The binder covers an exposed strand edge on a phage tail assembly protein, along with a loop bearing hydrophobic side chains and part of a nearby helix. It is an 88-residue minibinder whose second strand pairs with that edge through backbone hydrogen bonds.

Target sequence: MTERTTETEITFMHPFHLKSLSEPLEAGTYRLVVDEELIEGLSFTAYRRVATHLELPAISVAMTRRQFLQVSSAEIDEALVRDAANMDAGAQ

Starting binder: SDERISASEVIVRIYRENGEPLEEVVVDGMDATRSEAEAEFTALFERLGMRPFDVRLRLRPSPHGFEATNTLSLDGEIARAVIEFRPQ

Here is the predicted structure of the unmutated complex.
Amino acid sequence: MTERTTETEITFMHPFHLKSLSEPLEAGTYRLVVDEELIEGLSFTAYRRVATHLELPAISVAMTRRQFLQVSSAEIDEALVRDAANMDAGAQ
Amino acid sequence: SDERISASEVIVRIYRENGEPLEEVVVDGMDATRSEAEAEFTALFERLGMRPFDVRLRLRPSPHGFEATNTLSLDGEIARAVIEFRPQ
């Protein structure tokens, strides 16, 4: 397989902030969509991440149209680390 | 030493010297000696069109496991790779 899209669910226990948005996002479970391309010629299986999108709003929020916000994996990981460290406090 | 590195996922993030992101790679798991892994990351960077100076996996703790930092050349400019090993 030379191309793949992976979809995972990520959960924020607190409101969180992303640099591309002026307002924090609500706590909840979100779908993360990653488009990837295989790097051939290696002994391990490696994919180059072409694009990463956070689907908005959270999965539990009913909407007829959903938005896909382009993000970096690093930004999401950092937000999750902040969320885990702030179990008793809101994100800002 | 040629210790064994085992990870369920490896995330490689490559940045320009000024911090601008260049590439991001996911490796679907690794179970290799340090020397084998260093050779494979060298090949990985070359496949991305980059020239690694000297790939050495000197691991230090990271939020999701362990990481190593390596210096690369892209079109005559310095780039930096952060290789994060995430255990199962």

All structures and binding outcomes here are computed, and none is measured. Each candidate is made from and compared with the current lead, initially the starting binder.

Candidate 1 has glutamate in place of Arg13, which contacts the target's Ser73, Ala74 and Asp77, and methionine in place of Arg47, which meets target Ile39 and the Glu40 backbone. The flag on this pair: possibly no effect on predicted affinity. Glu13 makes no steady contact, while Met47 lies along the target loop from Ile39 to Leu42, perhaps offsetting the loss. Neither change is kept.

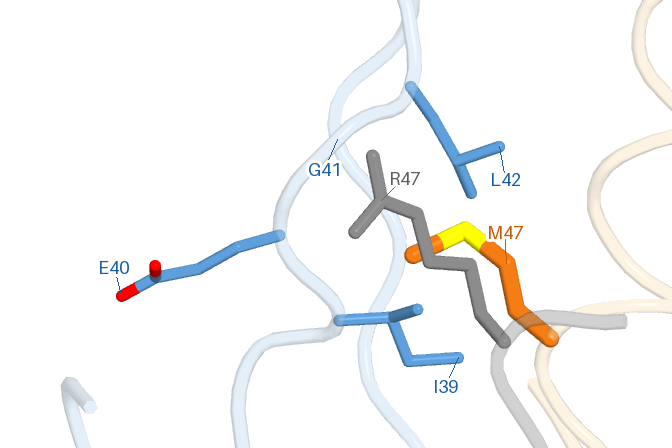
Methionine in place of Arg47 by target Ile39 to Leu42, with the old side chain gray, the new one orange and target residues blue. Only one of the repeated predictions is pictured each time, with dashes for its possible hydrogen bonds; the text follows the consensus of the predictions, so the two can differ.

Candidate 2 has isoleucine in place of Val27, which rests against target Phe44, and arginine in place of Ala43, which grazes target Leu42. After these changes, the binder is predicted to bind as before. Ile27 also reaches target Ala46, but some contacts elsewhere lapse, and Arg43 stays peripheral. The current lead stands.

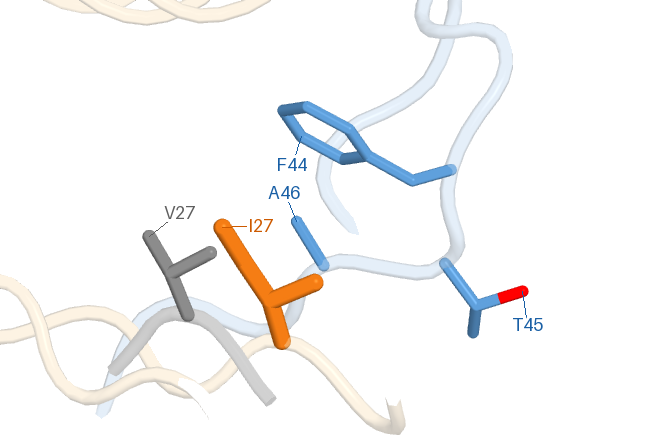
Isoleucine in place of Val27, with target Phe44, Thr45 and Ala46.

Candidate 3 puts glycine in place of Val26, which lies against target Tyr47 and Arg49, and isoleucine in place of Leu44, which touches target Ile39 and Leu42. Compared with the current lead, this produces equivalent predicted binding and is not adopted. Ile44 touches only Leu42. Gly26 retains the backbone hydrogen bond to Tyr47, which may be why losing the side chain is tolerated.

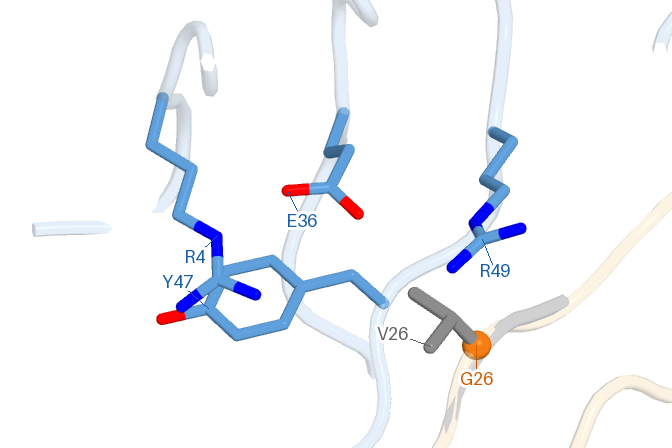
Glycine in place of Val26, with target Tyr47 and Arg49.

Candidate 4 has valine in place of Arg13, the salt-bridge partner of target Asp77, and aspartate in place of His64, which brushes target Asp77 and Val81. Binding is expected to stay level with the current lead, which remains. Neither new residue holds a contact, and binder Arg86 loses its bridge to Asp77, suggesting that these bridges are dispensable in the starting binder.

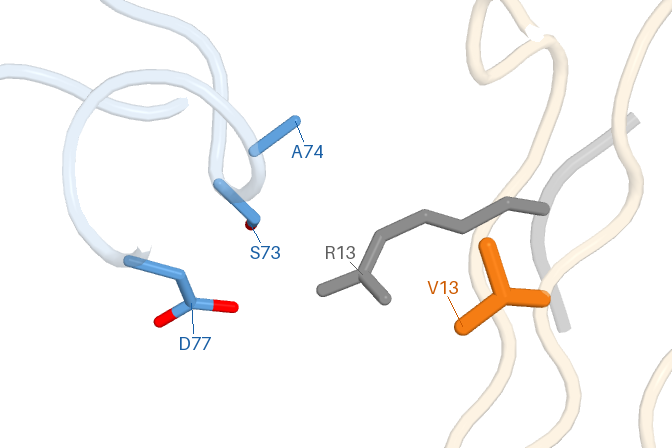
Valine in place of Arg13, with target Ser73, Ala74 and Asp77.

Candidate 5 has isoleucine in place of Val25, which touches target Ile39, and glycine in place of Asp75, a loop residue with no lasting target contact. The short version: no predicted change in binding. Ile25 meets the same Ile39 and Gly75 stays out of contact, so the extra methyl group apparently finds little to do. Neither is kept.

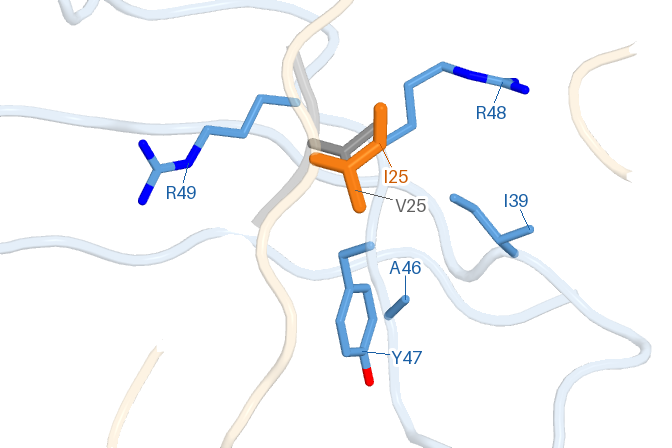
Isoleucine in place of Val25, with target Ile39 and Ala46 to Arg49.

Candidate 6 puts glutamate in place of Asp28, which pairs with target Arg4 and the Thr45 backbone, and glutamine in place of Arg47, which meets target Ile39 and Glu40. The flag here: predicted affinity looks unchanged, as is the current lead. Glu28 preserves both links and adds contact with target Tyr47, while Gln47 keeps only Ile39. Either acid seems able to reach Arg4.

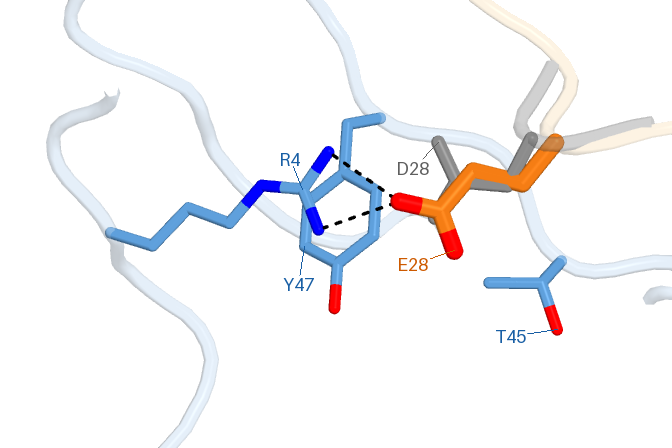
Glutamate in place of Asp28, with target Arg4, Thr45 and Tyr47.

Candidate 7 has phenylalanine in place of Glu24, which forms a salt bridge and backbone bond with target Arg49 and a hydrogen bond with Ser73, and leucine in place of Ala43, on the fringe of target Leu42. After these changes, the binder is predicted to bind far more loosely, and both are dropped. No reliable bound arrangement emerges, so new contacts cannot be read. Trading an acid for a bulky ring beside Arg49 is a plausible cause, though Leu43 may contribute.

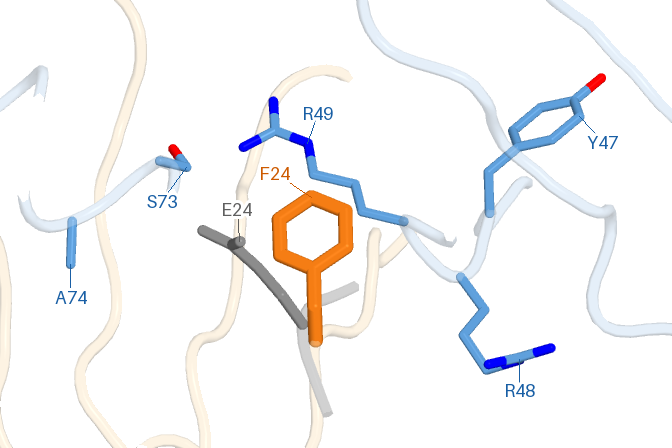
Phenylalanine in place of Glu24, laid onto the earlier design's pose, with target Arg49 and Ser73.

Candidate 8 has tryptophan in place of Glu23, which forms a salt bridge with target Arg48, and glutamate in place of Arg47, beside target Ile39 and Glu40. Against the current lead, this produces equivalent modelled binding and is set aside. Trp23 leans on Arg48, possibly compensating for the lost bridge, and Glu47 touches target Leu42. Binder position 47 appears tolerant even of charge reversal here.

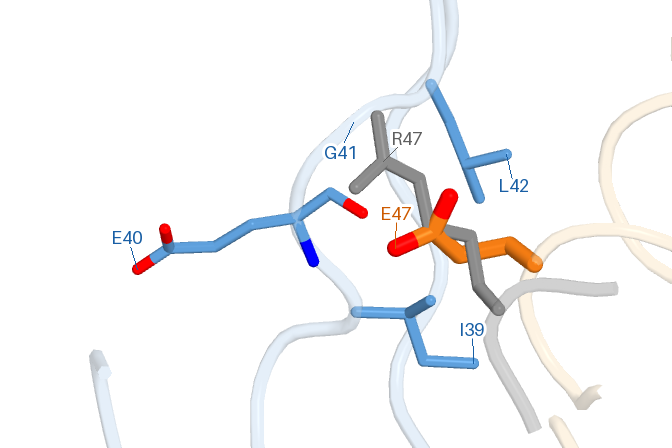
Glutamate in place of Arg47, with target Ile39 to Leu42.

Candidate 9 puts aspartate in place of Glu24, the partner of target Arg49 and Ser73, and phenylalanine in place of the binder's Glu40, which hydrogen-bonds to target Ser43 and touches Phe44. Binding is expected to increase, and this candidate becomes the current lead. Asp24 lets go of Ser73 but keeps the salt bridge and backbone bond to Arg49. Phe40 settles against target Leu42 and Phe44, while binder Ile11 and Ala32 gain contact with Arg49 and Phe44 respectively. An aromatic ring probably suits this greasy loop better than an acid does, but the two changes are not tested separately.

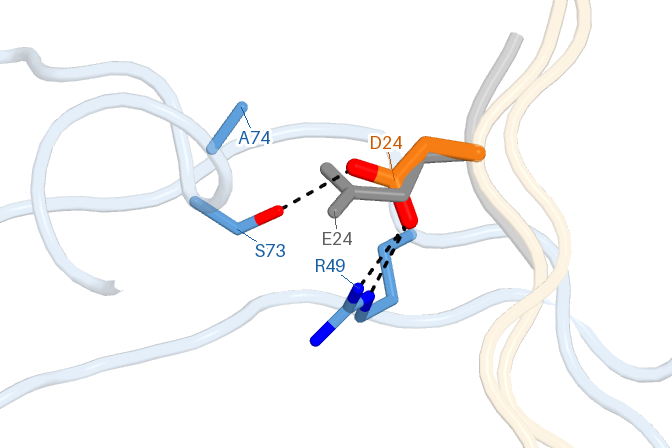
Aspartate in place of Glu24, with target Arg49, Ser73 and Ala74.

Candidate 10 has aspartate in place of Glu23, which pairs with target Arg48, and asparagine in place of Leu48, which skims target Ile39 and Arg48. In short, no change in binding is predicted, and neither is kept. Asp23 maintains the salt bridge, and Asn48 adds a hydrogen bond to the same arginine, perhaps worth little in competition with water.

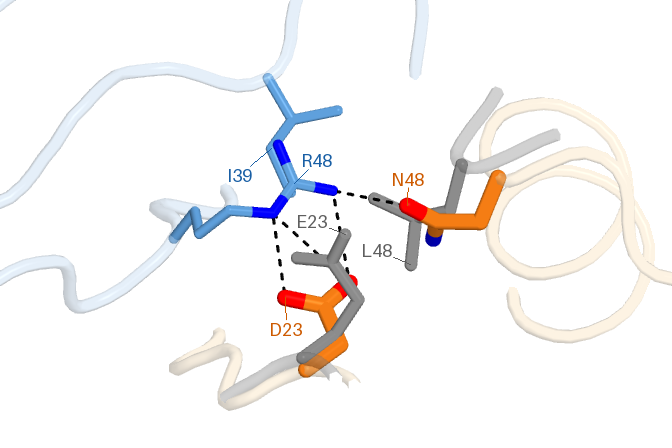
Aspartate in place of Glu23 and asparagine in place of Leu48, with target Ile39 and Arg48.

Candidate 11 has glutamine in place of Asp24, the acid facing target Arg49, and phenylalanine in place of Ala43, just within reach of target Leu42. The flag on this pair: a possible loss of predicted affinity, so the current lead stays. Gln24 keeps the backbone bond but cannot form the salt bridge, and Phe43 remains marginal. The missing charge is the likelier explanation.

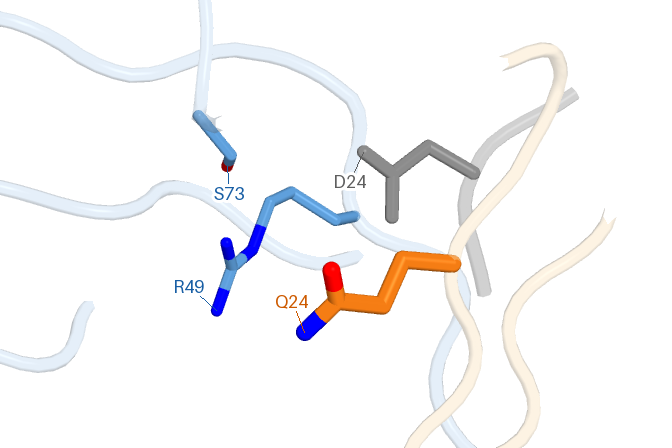
Glutamine in place of Asp24, with target Arg49 and Ser73.

Candidate 12 puts histidine in place of Arg13, which reaches target Ser73, Ala74 and Asp77, and proline in place of Phe40, which covers target Leu42 and Phe44. After these changes, the binder is expected to bind more loosely, and both are discarded. His13 only grazes Asp77, Pro40 loses Leu42, and binder Met30 and Ala32 leave Phe44. Proline offers less surface and may disturb the binder's helix, although His13 could share the blame.

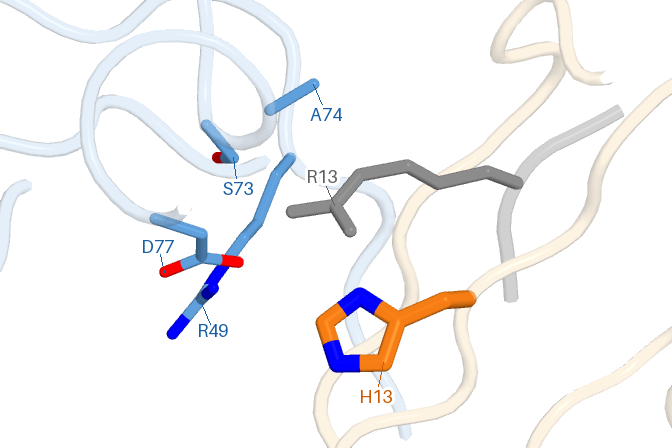
Histidine in place of Arg13, with target Arg49, Ser73, Ala74 and Asp77.

Candidate 13 has serine in place of Asp24 and proline in place of Arg86, residues that form salt bridges with target Arg49 and Asp77 respectively. Compared with the current lead, this produces looser predicted binding and is not kept. Ser24 hydrogen-bonds to Arg49, but both bridges are gone. This fits a preference for an acid at binder position 24, though proline in a strand may also be costly.

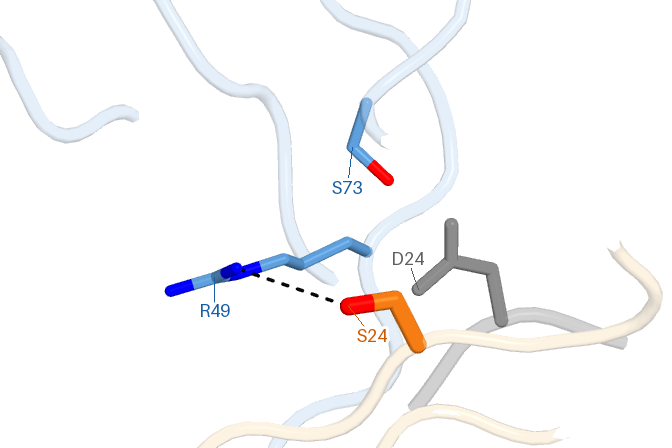
Serine in place of Asp24, with target Arg49 and Ser73.

Candidate 14 has threonine in place of Asp28, which contacts target Arg4, Thr45 and Tyr47, and glutamate in place of Leu44, which rests on target Leu42. Binding is expected to decrease relative to the current lead, which stands. The binder shifts: Thr28 hydrogen-bonds to target Glu36 and the Tyr47 backbone, and Glu44 pairs with target Arg48. The strand pairing has slipped, and the new polar links apparently fail to repay the lost Arg4 bridge and Leu42 contact.

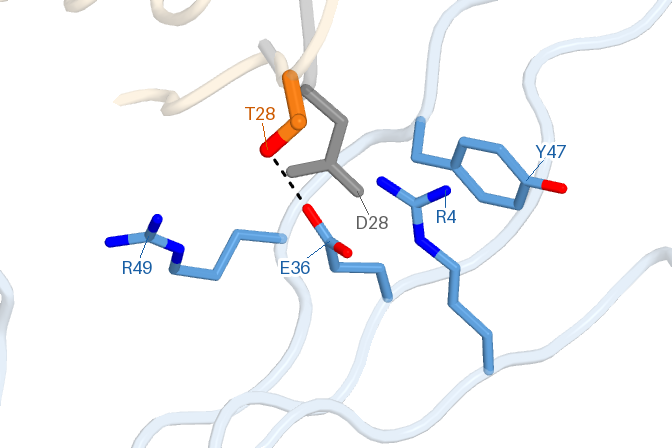
Threonine in place of Asp28, the old binder laid onto the new pose, with target Arg4, Glu36, Tyr47 and Arg49.

Candidate 15 puts tryptophan in place of Met30, against target Phe44, and isoleucine in place of Leu44, against target Leu42. The short version: worse predicted binding, and neither change is kept. Both new residues keep the same partners, so the contacts do not readily explain the loss. Ile44 is tolerated in candidate 3, which hints at tryptophan's bulk, but that design lacks Phe40.

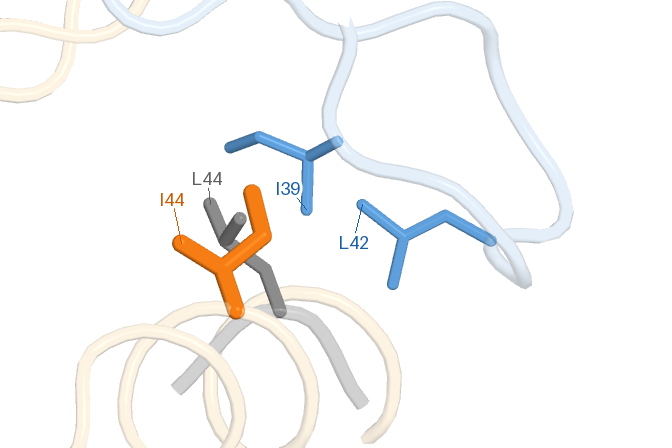
Isoleucine in place of Leu44, with target Ile39 and Leu42.

Candidate 16 has lysine in place of both Arg13, which engages target Ser73, Ala74 and Asp77, and Arg47, which bonds to the target's Glu40 backbone. The flag here: a possible drop in computed affinity, leaving the current lead in place. Lys13 scarcely reaches Asp77, binder Arg86 loses its bridge there, and Lys47 trades its hydrogen bond for contact with target Ile39 and Gly41. Both arginines are replaced without apparent cost in the starting binder, so these losses explain the result only if their importance depends on the surrounding design.

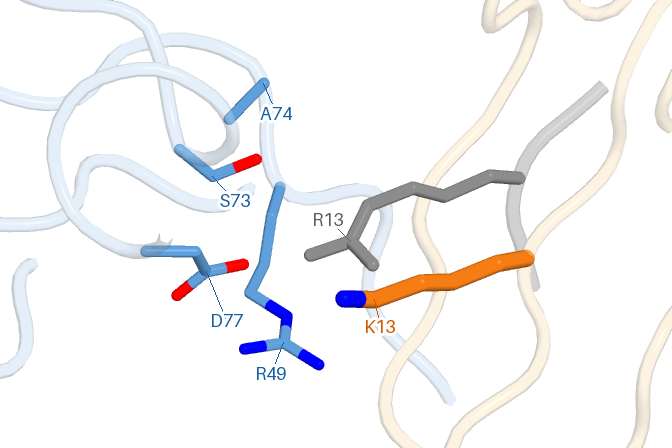
Lysine in place of Arg13, with target Arg49, Ser73, Ala74 and Asp77.

Candidate 17 has phenylalanine in place of His64, which brushes target Asp77 and Val81, and leucine in place of Ala79, which has no stable target contact. After these changes, the binder is predicted to bind more tightly, and both are carried forward. Phe64 lies against Asp77 and Val81, while Leu79 stays off the interface. Fuller nonpolar contact with the target helix is the likely reason, though Leu79 could act through the binder's fold.

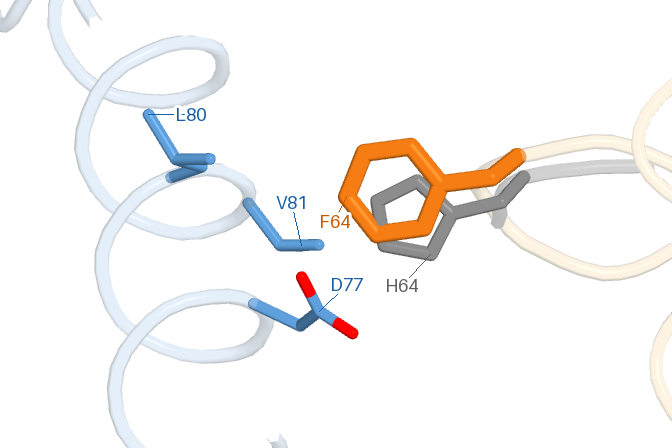
Phenylalanine in place of His64, with target Asp77, Leu80 and Val81.

The best design overall is candidate 17, which carries Asp24, Phe40, Phe64 and Leu79. It is predicted to bind far better than the starting binder, with a confidently modelled interface.

Final binder: SDERISASEVIVRIYRENGEPLEDVVVDGMDATRSEAEAFFTALFERLGMRPFDVRLRLRPSPFGFEATNTLSLDGEILRAVIEFRPQ

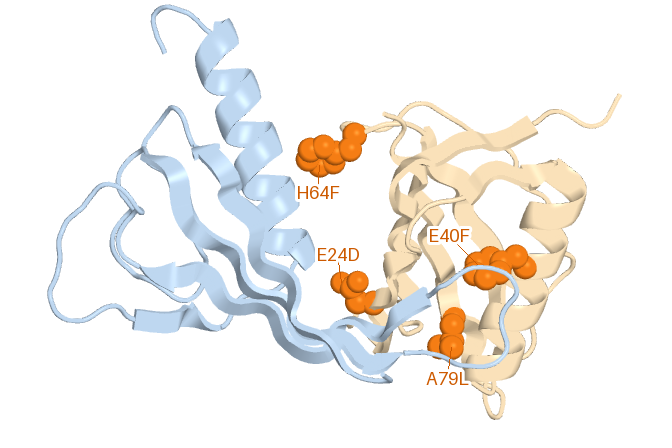
The whole final complex, target pale blue and binder pale orange, with side chains that differ from the start as orange spheres.

The predictions favor a binder strand whose positions 24, 26 and 28 pair with the backbone of target Arg49, Tyr47 and Thr45. They favor acids at 24 and 28, facing target Arg49 and Arg4, with aspartate at both in the best design. Around that strand they favor hydrophobic cover: binder Phe40, supported by Met30, Ala32 and Leu44, over target Leu42 and Phe44, and binder Phe64 against target Val81. Binder positions 23, 25, 26, 27 and 47 tolerate some variation. Binder Arg13 and Arg86, facing target Asp77, seem worth retaining, although their bridges look dispensable in the starting binder.

The predictions disfavor designs that remove the acid at binder position 24 or 28, put proline at 40 or 86, place an acid at 44, or enlarge Met30 to tryptophan. Because every candidate carries two changes, each of these preferences is an inference.